The target is a PPOX class F420-dependent oxidoreductase.

Target sequence: MNLDADLRRILDGTPIAHLATVLSDGAPHSVPVWIGTEGEHVVILTGPGSQKARNIRRDPRVAISLTPPDNPFMPVIIRGTVVEWVDGDAGWAIVDRIATKYIGGPYSRTDLRVVALIEPDQQSVG

Starting minibinder sequence: NPDNVGEVDPDYLDVIVAEMLAELPGNEHARRVLVAAMIKFKKELRAANKRGEEAKAMKRIVAELEKIHERLKKEAAAAQ

The predicted pose of the binder on its target:
């Protein structure tokens, strides 16, 4: 599914997204995350041992919601699946690009990062 | 590997620091200070998670970040 142009614009800003993943007992888990785009994928970055990463490896279904900070009456809703993990130099290139928009510079290499590529199957803006 | 819903995700510090920096747009000094603090505190939080002390550590870390953020805001206001 191609990303909507308004959705891409919102995701390429600095919104705080809320990522829903599925726990081992089927229950929901939700945490705030940085978010971005890579091609037609929605991307999140995470420590490889985090609860959200463990949930996704078991069950790749995810949901995302956010309210853009400059227009809180225009919620973003995304449903999709994680179709790829990107690590190594390719992963770090994506990590640094996302980090630069949120914190103005590259991400510290003292903290392991991997990138989840999310293929959307539903998207809505507003 | 069992779920640990009580574990504090160190990635939340990314969110906190980004929100603090959004209040100080274009402030390179604030960026360097808060990013350095984020790196230090993520290491401390990971260690606390291994010891089961994550709730106490997170409370202390947030308080320290709030102190740093307030100092940076005062410094920025004084420089205007």
């Amino acid at each position: 599914m191609n990303l909507d142009a308004d959705l891409r614009r919102i995701l390429d800003g600095t919104p705080i997204a809320h990522l829903a993943t599925v726990l081992s007992d089927g229950a929901p888990h939700s945490v705030p995350v940085w978010i971005g785009t890579e091609g037609e994928h929605v991307v999140i970055l995470t420590g490889p041992g985090s609860q959200k990463a463990r949930n996704i490896r078991r069950d790749p279904r995810v949901a995302i919601s956010l309210t853009p900070p400059d227009n809180p009456f225009m919620p973003v809703i995304i449903r999709g699946t994680v179709v790829e993990w990107v690590d190594g130099d390719a992963g770090w290139a994506i990590v640094d690009r996302i980090a630069t928009k949120y914190i103005g510079g590259p991400y510290s290499r003292t903290d392991l990062r991997v990138v989840a590529l999310i293929e959307p199957d539903q998207q809505s803006v507003g | 590997n069992p779920d640990n819903v009580g574990e504090v995700d160190p990635d939340y510090l990314d969110v906190i620091v980004a929100e603090m920096l959004a209040e100080l747009p274009g402030n390179e000094h604030a960026r360097r200070v808060l990013v350095a603090a984020m790196i230090k505190f993520k290491k401390e939080l990971r260690a606390a998670n291994k010891r089961g002390e994550e709730a106490k550590a997170m409370k202390r870390i947030v308080a320290e970040l709030e102190k740093i953020h307030e100092r940076l805001k005062k410094e920025a206001a004084a420089a205007q």

All structures here are computed, and the rankings reflect each variant's predicted interface rather than any measurement of binding.

## Asp11 to asparagine

Changing the binder's aspartate 11 to asparagine, in the first helix, ranks worse than the starting design. The aspartate forms salt bridges with target Lys52 and Arg113 and hydrogen bonds with target Thr46 and the Gly47 backbone. Asparagine instead hydrogen-bonds to the target's Arg113 and Leu45 backbone, probably a poor substitute for a negative charge between basic side chains.

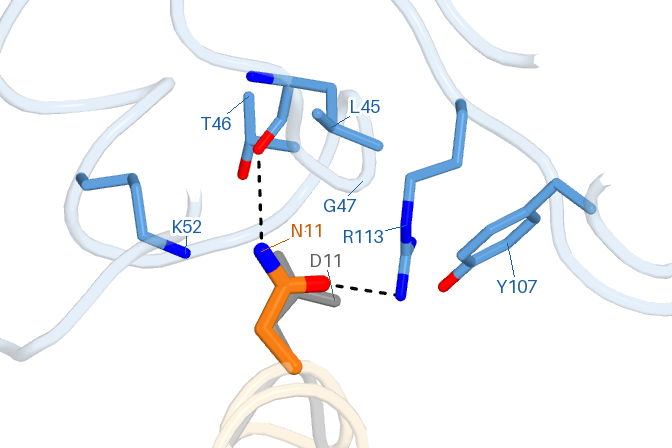
Binder aspartate 11 (gray) to asparagine (orange), with target residues including Thr46, Lys52 and Arg113 in blue. Each close-up shows one of several predicted models, with close polar atoms joined by dashes; the text counts only contacts that most of the models share.

## Lys42 to arginine

Lysine 42 to arginine, in the binder's second helix, ranks better. Both residues hydrogen-bond to target Tyr107 and pair with target Asp111, close to the like charge of target Arg113. Arginine also lies against Asp111, so its broad guanidinium group may fit this loop more closely.

Elsewhere, binder Asp11 loses its hydrogen bonds to target Thr46 and Gly47, and binder Asp14 its salt bridge to target Arg113. This candidate becomes the working design.

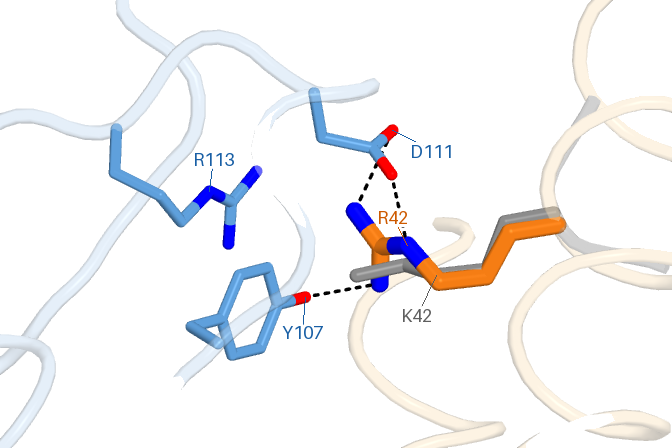
Binder lysine 42 to arginine, beside target Tyr107, Asp111 and Arg113.

## Ala18 to histidine

With alanine 18 changed to histidine in the first helix, the binder ranks far lower. The alanine methyl rests against target Trp34 and Tyr102, whereas histidine keeps only Tyr102. Binder Asp14 also loses its backbone hydrogen bond to target Trp34, and binder Val15 leaves target Val33, suggesting that the ring unseats this stretch of helix.

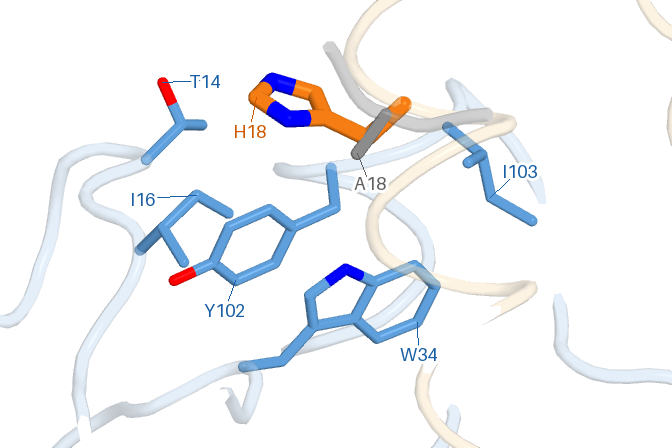
Binder alanine 18 to histidine, near target Trp34 and Tyr102.

## Arg46 to histidine

The ranking hardly moves when binder arginine 46, in the second helix, changes to histidine. A salt bridge to target Asp111 gives way to a hydrogen bond with it and packing against target Thr110. The trade appears roughly even, and the working design keeps Arg46.

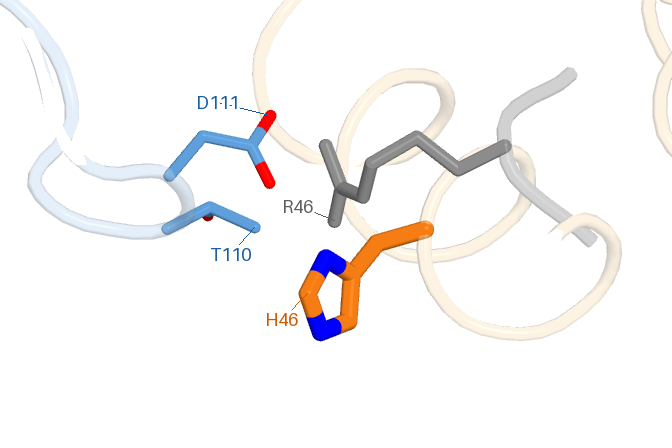
Binder arginine 46 to histidine, with target Thr110 and Asp111.

## Asp3 to glutamate

Aspartate 3 to glutamate, in the binder's N-terminal loop, ranks worse. The aspartate nestles against target Leu23, Ser24 and Gln51, hydrogen-bonds to the latter two and forms a salt bridge with target Arg58. Glutamate only grazes Ser24. Since the charge is unchanged, this polar network seems to depend on side-chain length.

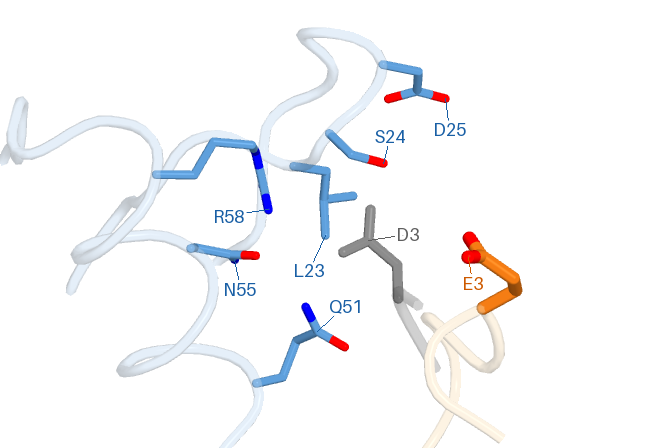
Binder aspartate 3 to glutamate, among target Leu23, Ser24, Gln51 and Arg58.

## Ala18 to tyrosine

The candidate changing binder alanine 18 to tyrosine ranks lower. Tyrosine keeps target Trp34 and Tyr102, reaches target Ile16 and hydrogen-bonds to target Thr14. However, binder Glu19 comes away from target Ile16, and binder Val35 from target Ile103. Making room for the ring may cost more than its added contacts return.

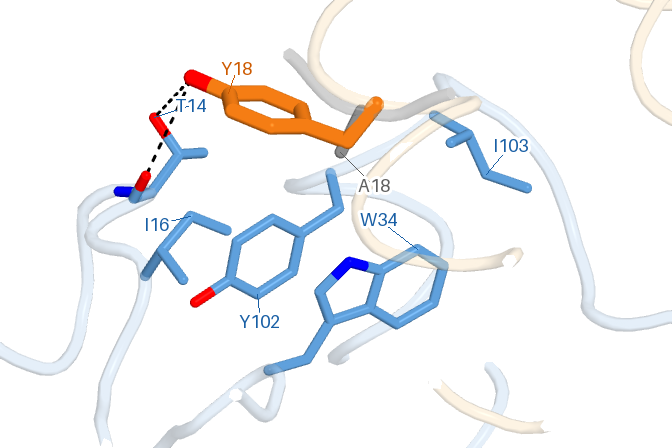
Binder alanine 18 to tyrosine, with target Thr14, Ile16, Trp34 and Tyr102.

## Arg31 to phenylalanine

In the binder's second helix, arginine 31 to phenylalanine ranks worse. Both side chains touch target Ile103, but the ring meets target Gly105 in place of Gly104. Binder Val5 and Val35 also lose their packing. A flexible, polar side chain may suit this glycine-rich loop better than a rigid ring does.

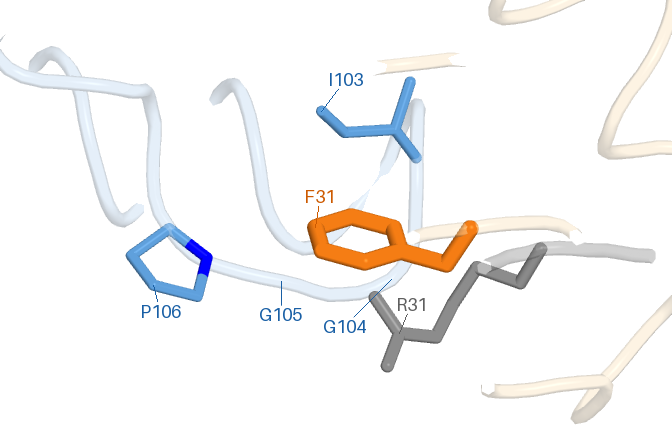
Binder arginine 31 to phenylalanine, along target Ile103, Gly104 and Gly105.

## Asp14 to methionine

Changing binder aspartate 14 to methionine, in the first helix, lowers the ranking. Aspartate sits against target Trp34 and Tyr107, hydrogen-bonding to the former through its backbone and the latter through its side chain. Methionine preserves the Trp34 interactions and touches target Arg113, but gives up Tyr107. The missing polar bond plausibly contributes, as may the packing lost by binder Val15 and Ala18.

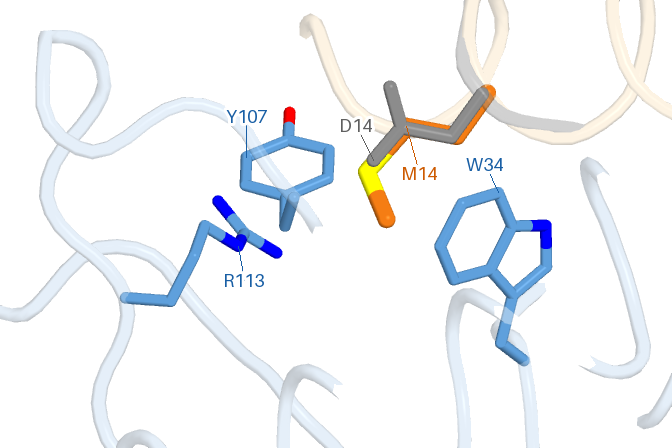
Binder aspartate 14 to methionine, beside target Trp34, Tyr107 and Arg113.

## Asn1 to serine

At the binder's N terminus, asparagine 1 to serine ranks worse. Asparagine merely brushes target Arg54, and serine finds no stable partner. The contacts do not explain this result.

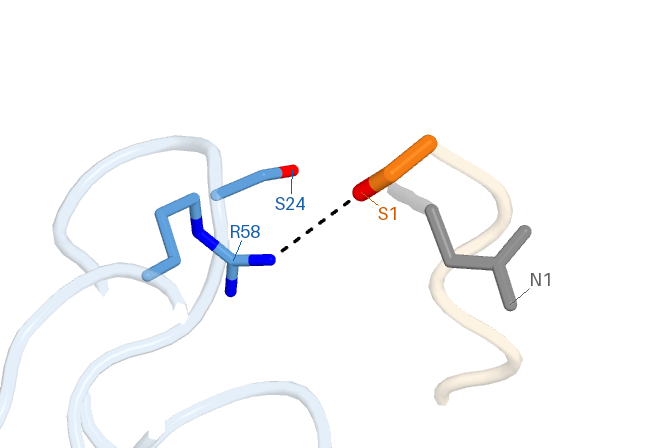
Binder asparagine 1 to serine, with the old binder overlaid on the new pose near target Ser24 and Arg58.

## Asp11 to leucine

When binder aspartate 11 changes to leucine, the candidate ranks far worse. Leucine fits against target Leu45, Thr46 and Arg113, but the salt bridges to target Lys52 and Arg113 are gone. Asparagine could at least hydrogen-bond here, so this basic site appears to prefer an acid and to tolerate a hydrocarbon least.

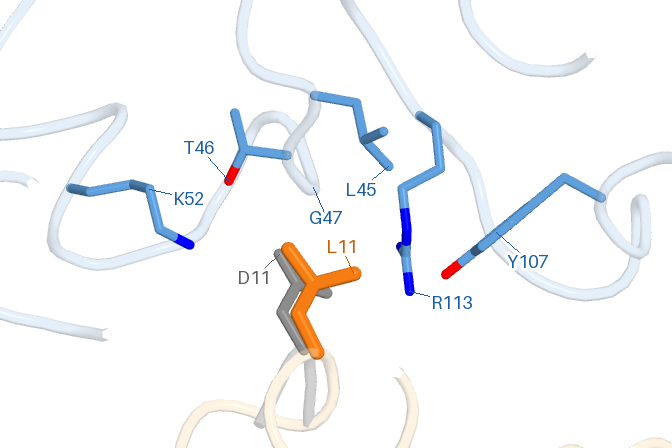
Binder aspartate 11 to leucine, among target Leu45, Thr46, Lys52 and Arg113.

## Asp14 to isoleucine

Aspartate 14 to isoleucine sends the binder much lower in rank. Isoleucine still touches target Trp34, but loses the backbone hydrogen bond to it and all contact with target Tyr107. Binder Val15 and Glu19 also shed contacts. A nonpolar side chain branching so near the backbone may keep the helix from settling.

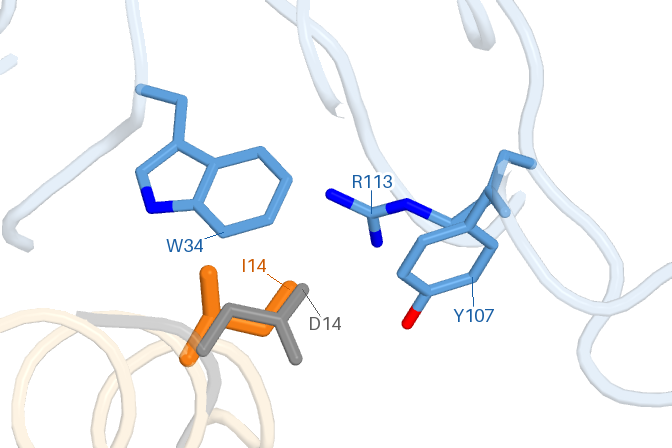
Binder aspartate 14 to isoleucine, with target Trp34, Tyr107 and Arg113.

## Ile39 to leucine

Isoleucine 39 to leucine, in the binder's second helix, ranks lower. Either isomer rests on target Ser108. A turn away, binder Val35 loses target Ile103, though the contacts offer no clear cause for the drop.

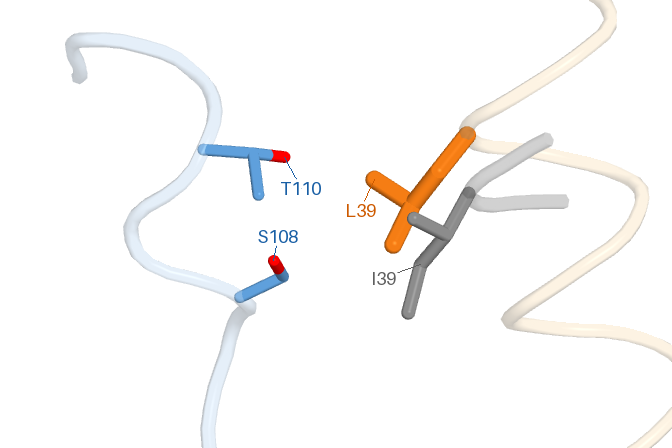
Binder isoleucine 39 to leucine, near target Ser108 and Thr110.

## Val15 to tyrosine

The binder ranks far worse with valine 15 changed to tyrosine. From the first helix, valine fits a hydrophobic patch formed by target Ile16, Pro32 and Val33. Tyrosine loses Val33 and gains no partner, which suggests it is too large for the site.

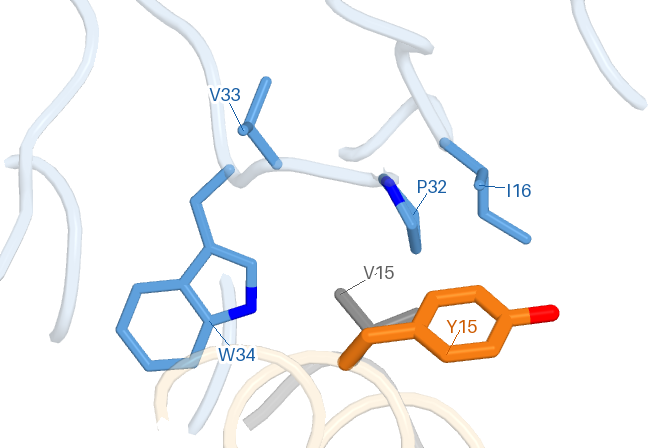
Binder valine 15 to tyrosine, beside target Ile16, Pro32 and Val33.

## Pro2 to asparagine

Changing proline 2 to asparagine in the binder's opening loop ranks worse. Proline has only a glancing contact with target Arg54, while asparagine hydrogen-bonds to it through the binder backbone. Meanwhile, binder Val5 and Val35 lose their packing. Proline's value may lie in stiffening the loop, something the contacts cannot establish.

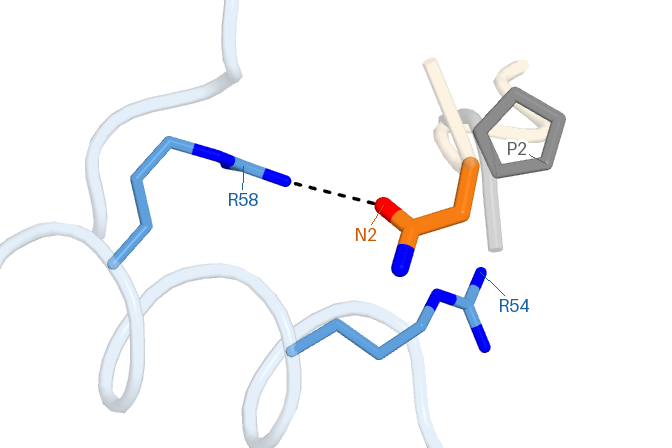
Binder proline 2 to asparagine, with target Arg54 and Arg58.

## Asp14 to glutamate

Lengthening binder aspartate 14 to glutamate gives a candidate that ranks lower. The charge and the hydrogen bonds to target Trp34 and Tyr107 survive, but the packing against Tyr107 does not. The extra methylene probably spoils a close fit.

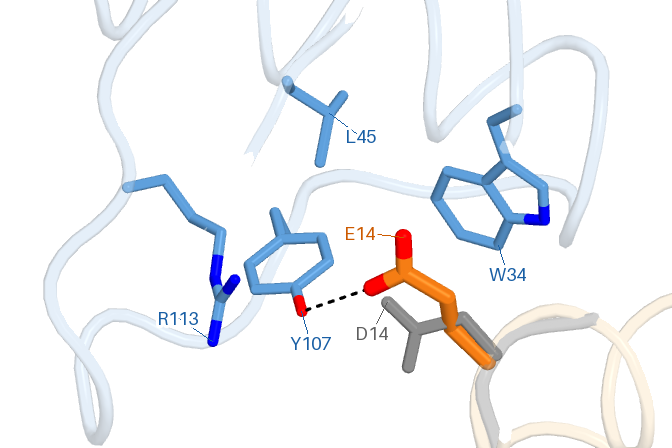
Binder aspartate 14 to glutamate, among target Trp34, Leu45, Tyr107 and Arg113.

## Asp14 to asparagine

With aspartate 14 changed to asparagine, the binder ranks higher. The similarly sized amide keeps the hydrogen bond to target Tyr107, though not the packing against it, and the interactions with target Trp34 persist. Aspartate had already lost its salt bridge, so its charge may have been dispensable.

Binder Glu7 also trades target Arg54 for Gln51, and binder Val5 leaves target Leu23, so the gain need not be purely local. Asn14 joins Arg42 in the working design.

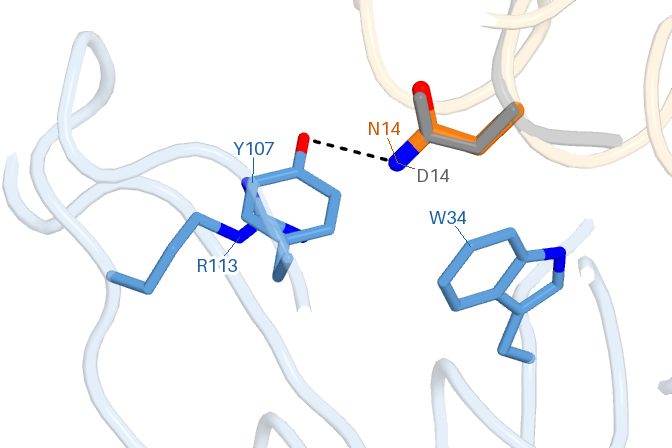
Binder aspartate 14 to asparagine, beside target Trp34, Tyr107 and Arg113.

## Asn14 to tyrosine

Changing binder asparagine 14 to tyrosine ranks far lower. The ring touches target Trp34, Ile103 and Tyr107, and its hydroxyl bonds to the backbone of target Ser108. Yet the backbone hydrogen bond to Trp34 disappears, and neither this residue nor binder Arg42 still hydrogen-bonds to Tyr107, although binder Asp11 now does. Bulk seems to disrupt a network that the new contacts cannot replace.

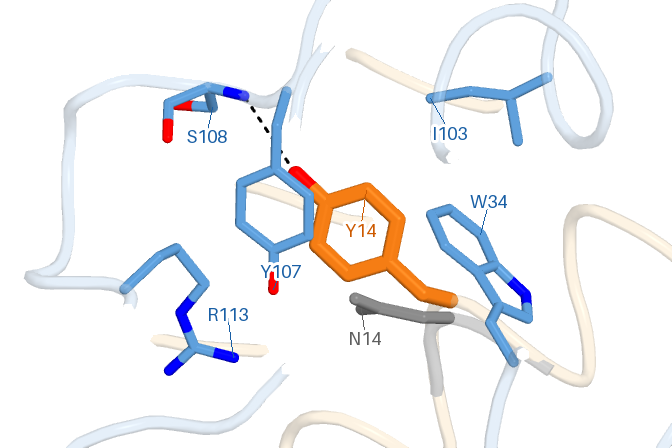
Binder asparagine 14 to tyrosine, with target Trp34, Ile103, Tyr107 and Ser108.

## The final design and what the target favors

The best design overall carries lysine 42 to arginine and aspartate 14 to asparagine. It ranks better than the start, and its interface is predicted with confidence.

Final sequence: NPDNVGEVDPDYLNVIVAEMLAELPGNEHARRVLVAAMIKFRKELRAANKRGEEAKAMKRIVAELEKIHERLKKEAAAAQ

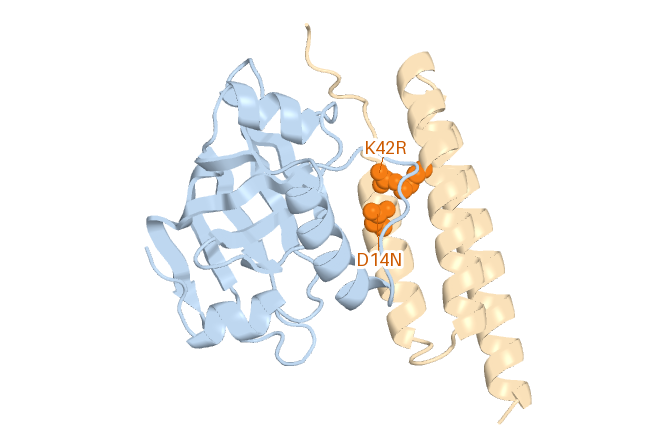
The final complex, with the target pale blue, the binder pale orange, and binder Asn14 and Arg42 as orange spheres.

The predictions favor compact side chains on the binder's first helix. Position 11 does best with an acid facing target Lys52 and Arg113. Position 14 prefers a short polar residue, asparagine above the others tried, that bonds to target Tyr107 while preserving the backbone bond to target Trp34. Every candidate that loses that backbone bond ranks far worse. Small hydrophobic residues suit positions 15 and 18, with valine on the target's Ile16, Pro32 and Val33, and alanine against its Trp34 and Tyr102.

On the binder's second helix, the predictions favor arginine at 42 beside target Tyr107 and Asp111, along with the original Arg31 and Ile39, while position 46 accepts arginine or histidine. In the binder's opening loop, they favor keeping Asn1, Pro2 and the short acid at 3 that meets target Ser24, Gln51 and Arg58.

For predicted binding, the changes to avoid are rings at binder positions 14, 15, 18 and 31, nonpolar residues at 11 and 14, and longer acids at 3 and 14, even when the new side chain touches more of the target.